The starting design is a helical minibinder of 87 residues, set against a bacterial peptidase C39 domain-containing protein. Every structure and outcome described here is a model's prediction, and none has been checked in the laboratory.

Target sequence: MLVQQKSDSDCGLACLAMALNQDADEIAKRYFPDRLWAEGSYPEVPEEMIGMMPQEMTYVLCREGIVNTWVTPCECFRLSDQEWIYTYRNAIAQPSLVSIQKHSQTHSIIAGVPSLNFIGYNHWVYVRHGMLYDPATARRYRQNSTLEIKEAILIW

Starting binder sequence: SKKEQIIEILKIYLKKVSEVAKTKLDKYLARLYKRFIKFVKRADYSVEVLVVNSIPFLNKIAQSTKNEKIKKILKQAMKDLIKVFKS

In silico complex, binder last:
Amino acid sequence: MLVQQKSDSDCGLACLAMALNQDADEIAKRYFPDRLWAEGSYPEVPEEMIGMMPQEMTYVLCREGIVNTWVTPCECFRLSDQEWIYTYRNAIAQPSLVSIQKHSQTHSIIAGVPSLNFIGYNHWVYVRHGMLYDPATARRYRQNSTLEIKEAILIW
Amino acid sequence: SKKEQIIEILKIYLKKVSEVAKTKLDKYLARLYKRFIKFVKRADYSVEVLVVNSIPFLNKIAQSTKNEKIKKILKQAMKDLIKVFKS
């Protein structure tokens, strides 16, 4: 189901709707009943209307019984030997871009990509079985290797 | 409780970040951080899940900002969270 975002800040909600095959307003009502969805552009959005975090999206997917994991760009961050192990394992355990793209061919992902309208900000798109569904345009594209994925939620 | 201590640490460091967040991006990141605190309170996670969600979130904000003061604040926040978790 192709879902169009209603504002600059609800692309993640639209991706959840596509991933769950559910109405976006019902997801918002169920999980975020006190949230006002943005009518403005970044960064003028009130804090209650700020876009969806990967942690919020993974939470919703988990509550819906969907196996998923959030993967971030691989970076090492050292705080201490034990804290380094947490950060290092996270960085080393992260799948490569090729692996993320391959997963989107056989399963689905919610991918964080650079925003075309707001440089330095992320945009969420849904990729399922090699097809990219962009909630900003309500259009479907064939996913290709030129997609700059900065982070992803892998869905099984 | 440890959960309450972790939430208070997150709130204390949000205040410090907000005090030095001057650019539009940094103000956005501070608002996102405030949203994260509201979210984890609502989610009512166990201590382990709360820490596992908080560390990557704080690290991502630290990597997103160009403000070195904010990076330092968030690094200390992550250290304090780990200390409570290990205690």
């Amino acid at each position: 189901m192709l879902v169009q975002q209603k504002s600059d800040s609800d692309c993640g909600l639209a991706c959840l709707a596509m991933a769950l095959n559910q109405d976006a307003d019902e997801i918002a009502k169920r999980y975020f009943p006190d949230r006002l969805w943005a009518e403005g552009s970044y960064p003028e959005v009130p804090e209650e209307m700020i876009g969806m975090m990967p942690q919020e999206m993974t939470y919703v997917l988990c509550r819906e019984g969907i196996v998923n994991t959030w993967v971030t760009p691989c970076e090492c961050f050292r705080l201490s030997d034990q804290e380094w192990i947490y950060t290092y394992r996270n960085a080393i355990a992260q799948p490569s871009l090729v692996s993320i793209q391959k997963h989107s061919q056989t399963h689905s992902i919610i991918a964080g990509v650079p925003s075309l309208n707001f440089i330095g900000y992320n945009h969420w798109v849904y990729v399922r079985h090699g097809m990219l569904y962009d909630p900003a345009t309500a259009r479907r594209y064939r996913q290709n290797s030129t997609l700059e994925i900065k982070e992803a939620i892998l869905i099984w | 409780s440890k959960k309450e201590q972790i939430i208070e640490i997150l709130k204390i460091y949000l205040k410090k970040v907000s005090e030095v967040a001057k650019t539009k991006l940094d103000k956005y990141l501070a608002r996102l951080y405030k949203r994260f605190i509201k979210f984890v309170k609502r989610a009512d996670y166990s201590v382990e899940v709360l820490v596992v969600n908080s560390i990557p979130f704080l690290n991502k904000i630290a990597q997103s900002t160009k403000n070195e003061k904010i990076k330092k604040i968030l690094k200390q926040a992550m250290k304090d969270l780990i200390k409570v978790f290990k205690s």

The binder's second helix supplies much of the interface, laying Tyr28, Leu32, Phe36 and Phe39 along a stretch of the target that includes Ile50, Met53, Gln55 and Tyr59. In the following loop, binder Ala43 and Tyr45 also meet target Tyr59. From the third helix, Phe57 rests on target Met53 and Gln55, while Lys60 forms a salt bridge with target Glu151. The fourth helix touches target Glu83 through Ile82. This design is the current lead until a trial improves on it.

The first trial puts tyrosine in place of the binder's Lys24, which lies against target Pro43 from the second helix. Predicted binding is essentially unchanged. The tyrosine only grazes target Tyr121, while binder Asn53 picks up contacts with target Gln55 and Trp70. Neither side chain seems to matter much at position 24, and the lysine stays.

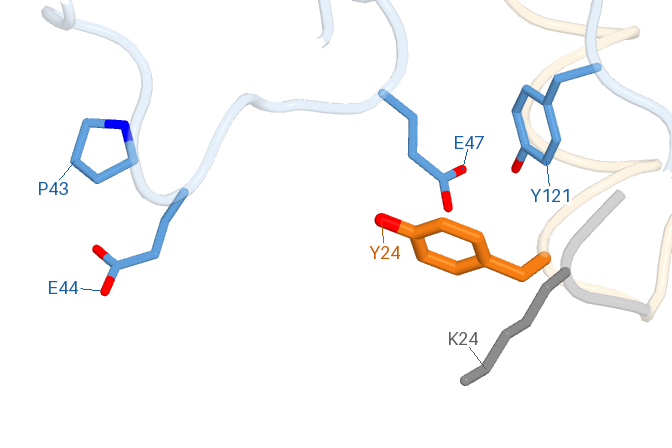
Tyrosine in place of binder Lys24 near target Pro43 and Tyr121, with the old side chain gray, the new one orange and target residues blue. In every panel, a dashed line is a polar contact in that particular model; the text counts only contacts that most of the models share.

Next comes proline in place of the binder's Arg35, a second-helix residue that presses against the target's own Arg35, positive charge beside positive charge. The swap is predicted to destabilize the complex, and no reliable binding arrangement emerges. Proline removes the like charge, but it cannot donate a backbone hydrogen bond and probably distorts the helix.

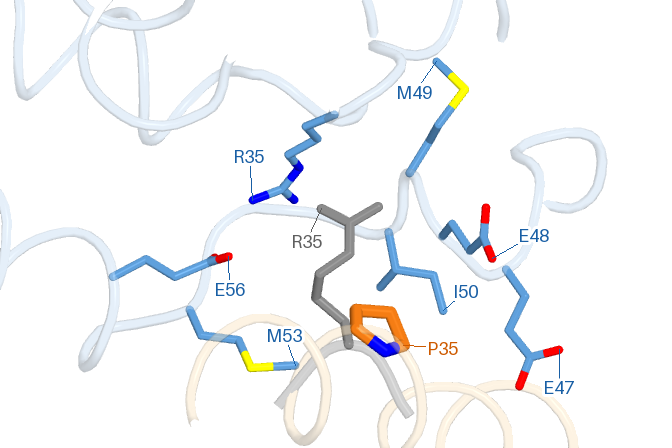
Proline in place of binder Arg35, with target Arg35, Ile50, Met53 and Glu56.

In the third helix, asparagine is tried in place of binder Phe57, whose ring covers target Met53 and Gln55. This variant is predicted to bind more weakly, and its position on the target becomes uncertain. A small polar amide is presumably a poor substitute for a broad nonpolar ring.

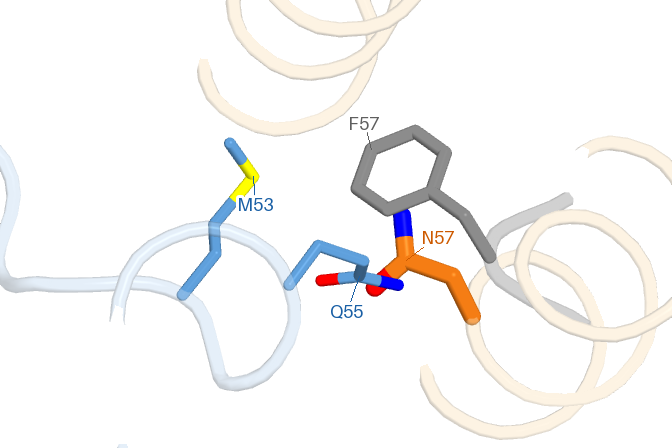
Asparagine in place of binder Phe57, beside target Met53 and Gln55.

Two swaps arrive together in the same helix: isoleucine in place of Val52, which has no consistent target contact, and alanine in place of Pro56, which touches target Trp70. The pair is computed to be favorable and enters the current lead. Ile52 still lacks a consistent partner, and Ala56 meets target Tyr88. Elsewhere, binder Asp44 gains a backbone hydrogen bond to target Tyr59 and a salt bridge with Arg63, and binder Gln63 reaches target Cys74. Replacing a proline may let the helix settle better, although neither swap can be credited alone.

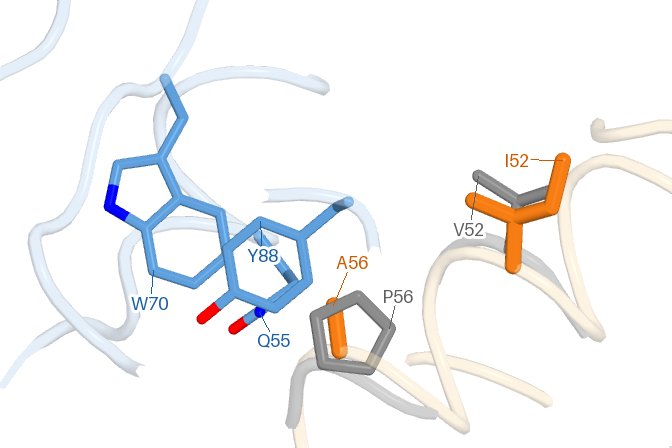
Isoleucine in place of binder Val52 and alanine in place of Pro56, with target Gln55, Trp70 and Tyr88.

The following trial places leucine where the binder has Phe36, the second-helix ring lying on target Met53 and Gln55. Predicted binding is much weaker, with no dependable placement of the binder. Leucine is also hydrophobic, so the site appears to need phenylalanine's particular size and flat shape.

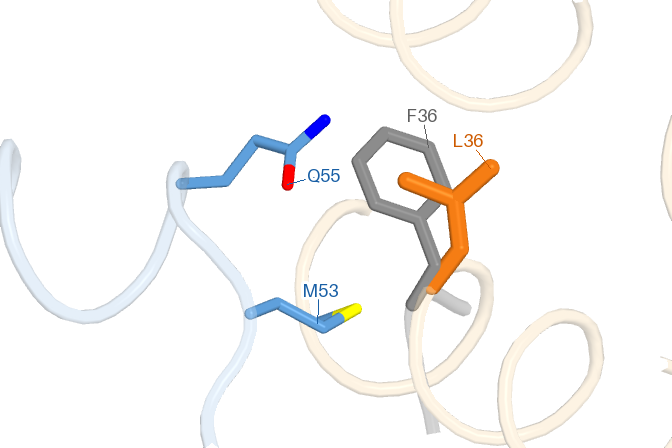
Leucine in place of binder Phe36, beside target Met53 and Gln55.

On the fourth helix, tyrosine goes in place of binder Met78, which in the current lead leans on target Phe77. The change is predicted to be harmful. The tyrosine merely brushes target Glu83 and Thr87, and the contacts recently gained by binder Asp44 and Gln63 disappear. Flexible methionine may fit against Phe77 in a way that a rigid ring cannot.

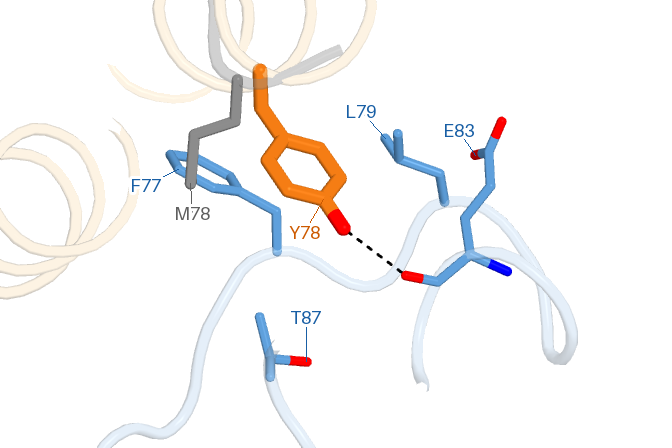
Tyrosine in place of binder Met78, with target Phe77, Glu83 and Thr87.

Another trial combines phenylalanine in place of Ala43, the binder loop residue on target Tyr59, with methionine in place of Ile82, now touching target Tyr86. Together they are predicted to destabilize the complex severely, leaving no trustworthy docked structure. A large ring may crowd the space that alanine fills, but the methionine could also be responsible.

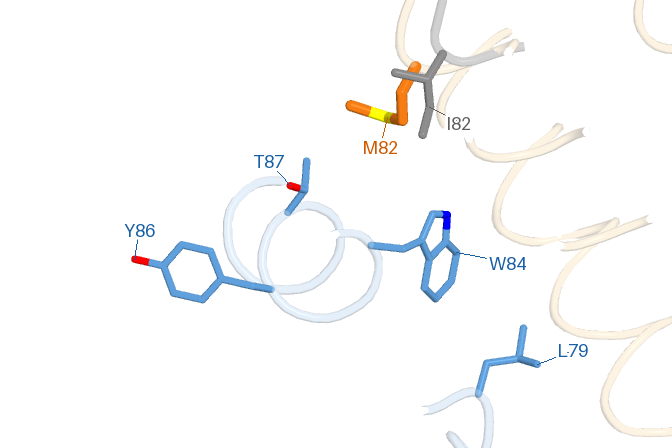
Methionine in place of binder Ile82, with target Leu79, Trp84, Tyr86 and Thr87.

Glutamine in place of Asp44 alters the binder loop residue that hydrogen-bonds through its backbone to target Tyr59 and pairs its charge with target Arg63. The swap is predicted to be harmless but no help, so aspartate remains. The backbone bond survives, and a hydrogen bond to Arg63 replaces the salt bridge. A neutral polar partner apparently serves that arginine about as well.

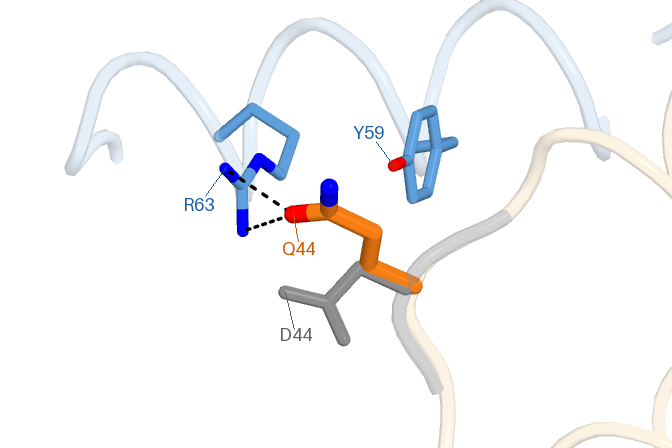
Glutamine in place of binder Asp44, with target Tyr59 and Arg63.

Then arginine is put in place of the binder's Gln63, a third-helix residue that contacts target Cys74 and Glu75 and hydrogen-bonds to the latter's backbone. The result is computed to be unfavorable. The arginine lies against target Cys76 instead, and the binder shifts. The longer side chain may be unable to keep glutamine's close fit to that loop.

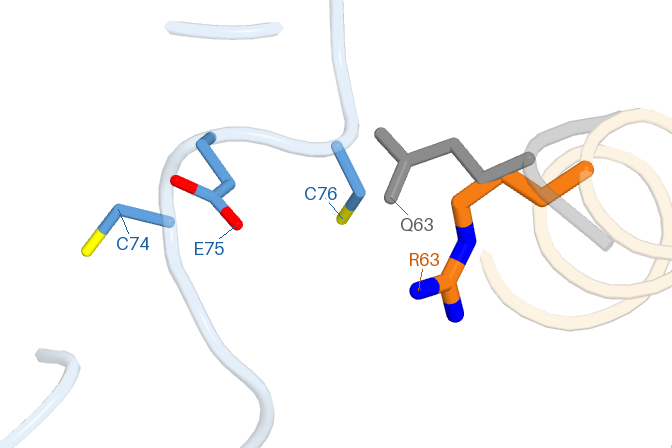
Arginine in place of binder Gln63, with target Cys74, Glu75 and Cys76.

Position 36 returns with tryptophan in place of the binder's Phe36, over target Met53 and Gln55. This design is predicted to bind far more weakly and has no well-defined position on the target. Since both smaller leucine and larger tryptophan fare badly, the space seems closely matched to phenylalanine.

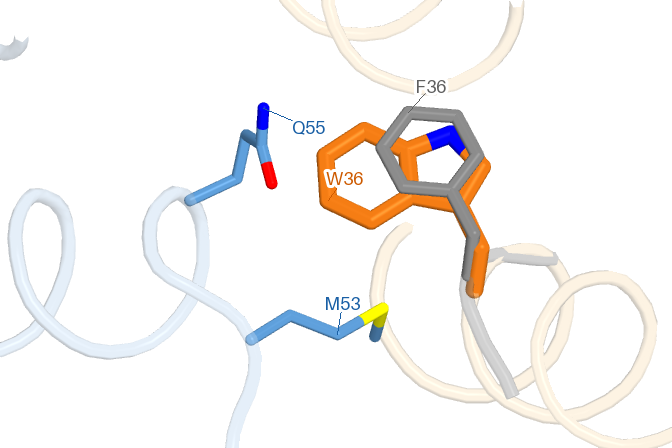
Tryptophan in place of binder Phe36, beside target Met53 and Gln55.

The next swap is alanine in place of the binder's Arg31, which in the current lead only skims target Pro43, Val45 and Ile50 from the second helix. It is predicted to stabilize the complex and is carried forward. Alanine keeps just a light touch on Ile50, so new contacts do not explain the gain. Possibly it helps to exchange a long, underused side chain for a compact one that favors a helix.

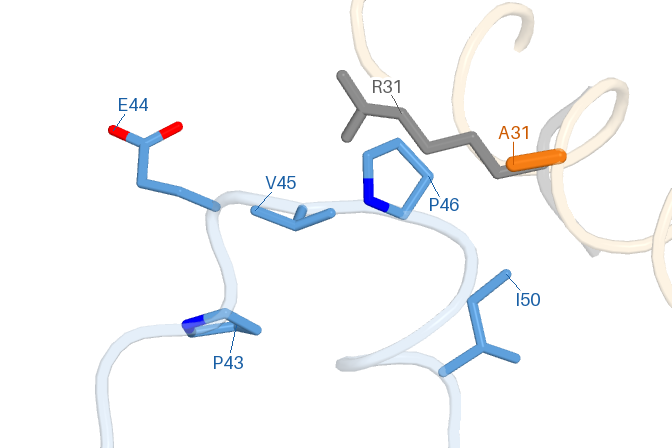
Alanine in place of binder Arg31, with target Pro43, Val45 and Ile50.

A third-helix trial puts glutamate in place of Asn59, currently without a regular target partner, and histidine in place of Lys60, which lies on target Trp70 and pairs with Glu151. The combination is computed to be strongly unfavorable. Glu59 forms a salt bridge with target Arg89, but His60 hardly reaches Glu151 and the binder moves. Losing lysine's reach and charge is a plausible cause, though the two effects cannot be separated.

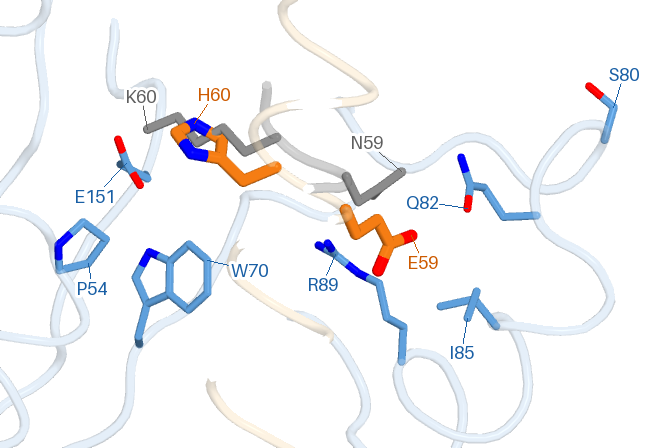
Glutamate in place of binder Asn59 and histidine in place of Lys60, with target Trp70, Arg89 and Glu151.

Phenylalanine in place of binder Asp44, the partner of target Tyr59 and Arg63, is tested with glutamate in place of binder Gln63, which at this stage has no lasting contact. Predicted binding is far weaker. Phe44 keeps the backbone bond to Tyr59 but loses Arg63, Glu63 scarcely meets target Cys74, and binder Lys60 leaves target Trp70. Unlike glutamine, phenylalanine offers the arginine no hydrogen bond, which may account for part of the loss.

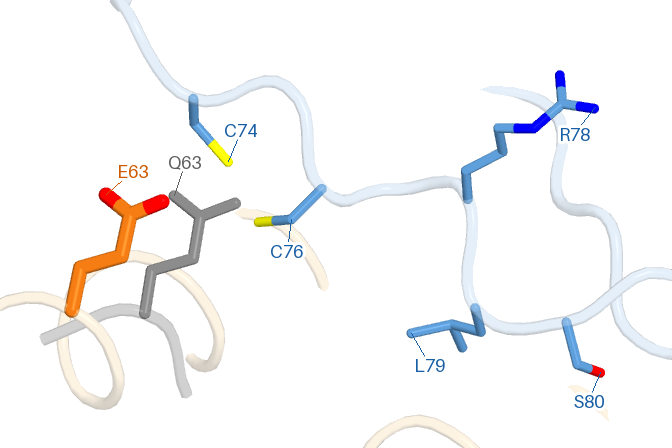
Glutamate in place of binder Gln63, with target Cys74, Cys76 and Arg78.

Leucine in place of binder Phe57 revisits the contact with target Met53 and Gln55. It is predicted to be very harmful. Leucine loses Met53 and only brushes Gln55, while binder Ala56 takes over from Lys60 at target Trp70. As with asparagine, the smaller side chain seems unable to cover the patch.

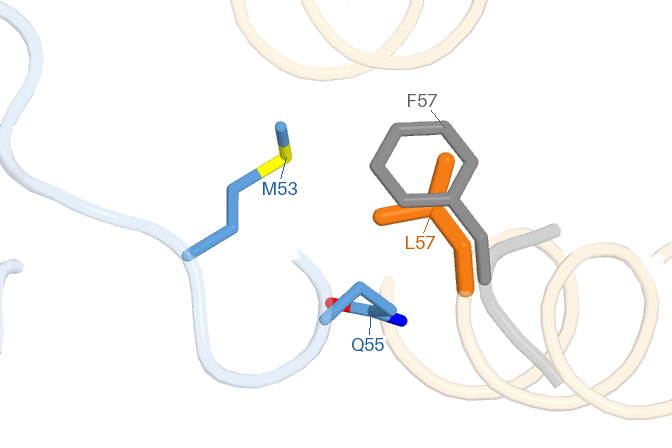
Leucine in place of binder Phe57, beside target Met53 and Gln55.

Near the end of the fourth helix, alanine goes in place of binder Lys86, which has no persistent target contact. The swap is predicted to destabilize the complex greatly. Alanine has no such contact either, yet the binder shifts, with its Leu32 gaining target Ile50 and its Asp44 losing the backbone bond to target Tyr59. The local contacts offer no explanation.

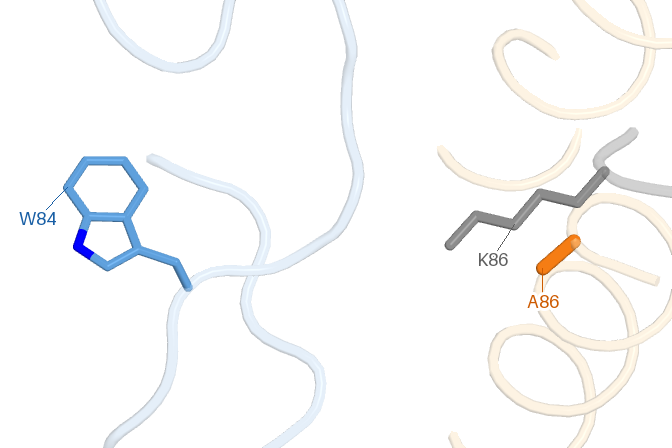
Alanine in place of binder Lys86, with target Trp84.

Glutamine is now tried in place of the binder's Arg35. In the current lead, this arginine touches target Ile50, hydrogen-bonds to the backbone of Ile50 and Gly51, and pairs with Glu56, but it still abuts the target's Arg35. The variant is predicted to bind more tightly and becomes the current lead. Glutamine gives up the hydrogen bonds and salt bridge and nestles against target Arg35, Ile50 and Met53, while binder Ile55 gains target Tyr86. Relief of charge repulsion probably outweighs the lost bonds, and glutamine, unlike proline, suits a helix.

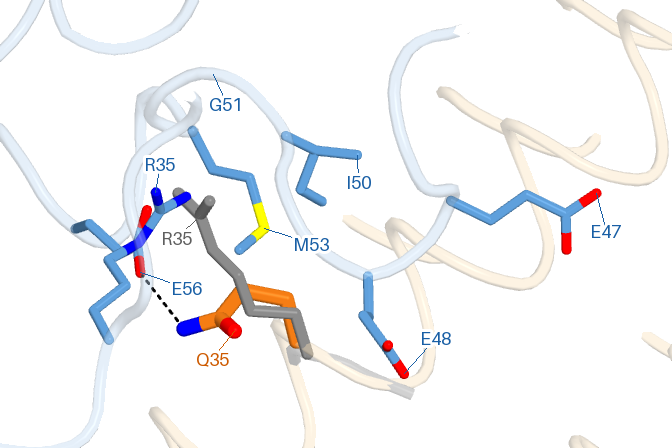
Glutamine in place of binder Arg35, with target Arg35, Ile50, Gly51, Met53 and Glu56.

A further trial pairs tyrosine in place of binder Ala43, on target Tyr59, with valine in place of binder Phe85, a fourth-helix residue on target Tyr86. The pair is computed to be highly unfavorable. Tyr43 keeps Tyr59 and hydrogen-bonds to the backbone of target Tyr31, and binder Lys24 gains a backbone bond to target Tyr121. However, Val85 loses Tyr86, binder Asp44 loses its bonds to target Tyr59 and Arg63, and binder Asn53 leaves target Gln55. Bulk at position 43 may displace the loop, but the missing ring at 85 could matter as much.

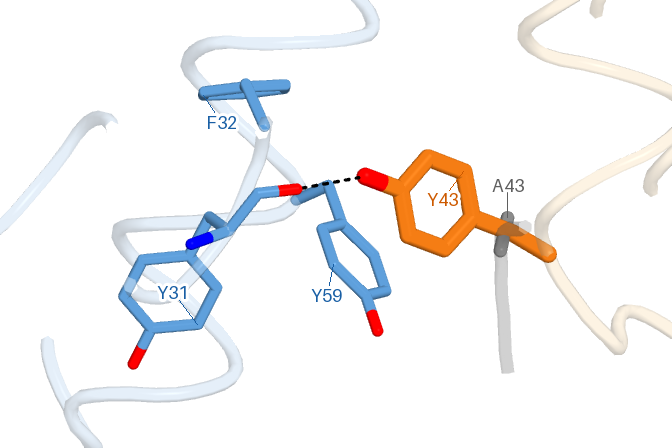
Tyrosine in place of binder Ala43, with target Tyr31, Phe32 and Tyr59.

Histidine in place of binder Phe57 sets a different ring over target Met53 and Gln55. Predicted binding is much weaker. Histidine makes only glancing contact with both, and binder Ile82 loses target Leu79. Taken with asparagine and leucine, this suggests that the site needs a ring that is both broad and nonpolar.

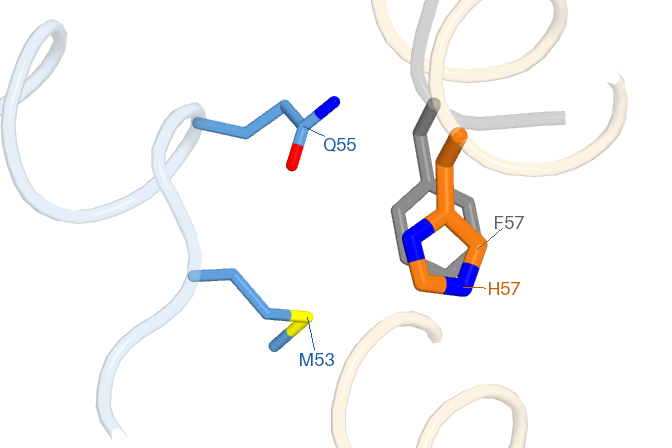
Histidine in place of binder Phe57, beside target Met53 and Gln55.

The best design overall carries alanine in place of Arg31, glutamine in place of Arg35, isoleucine in place of Val52 and alanine in place of Pro56. It is predicted to bind far more tightly than the starting design, and its interface is modelled with confidence.

Final binder sequence: SKKEQIIEILKIYLKKVSEVAKTKLDKYLAALYKQFIKFVKRADYSVEVLVINSIAFLNKIAQSTKNEKIKKILKQAMKDLIKVFKS

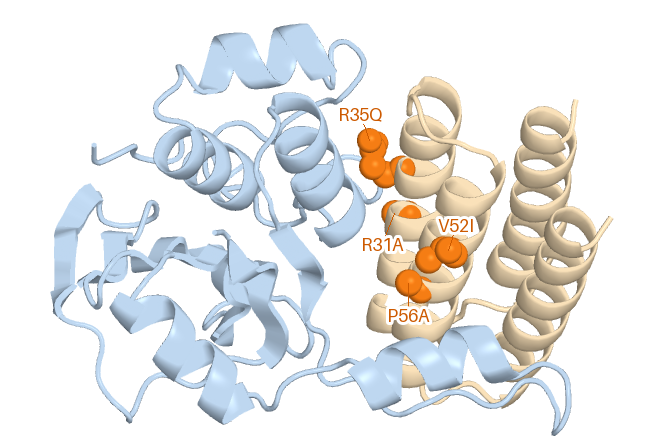
The whole final complex, with the target pale blue, the binder pale orange and the side chains that differ from the start as orange spheres.

For this target, the predictions favor phenylalanine at binder positions 36 and 57, covering target Met53 and Gln55, where every replacement tried is computed to be unfavorable. Binder Tyr28, Leu32 and Phe39 extend that surface, though they were never varied. A second hydrophobic group, binder Ile52, Ile55, Met78, Ile82 and Phe85, lies along target Phe77, Leu79 and Tyr86. Around these patches, the predictions favor a small residue at 31, neutral glutamine at 35, aspartate or glutamine at 44 facing target Arg63, and isoleucine at 52 together with alanine at 56.

They argue against proline at 35 or a positive charge there beside the target's Arg35, against arginine at 63 and against tyrosine at 78. Lys86 is worth keeping, and in the final model it pairs with target Glu83. On the less certain evidence of paired swaps, they also favor keeping binder position 43 small and retaining Lys60 to reach target Glu151.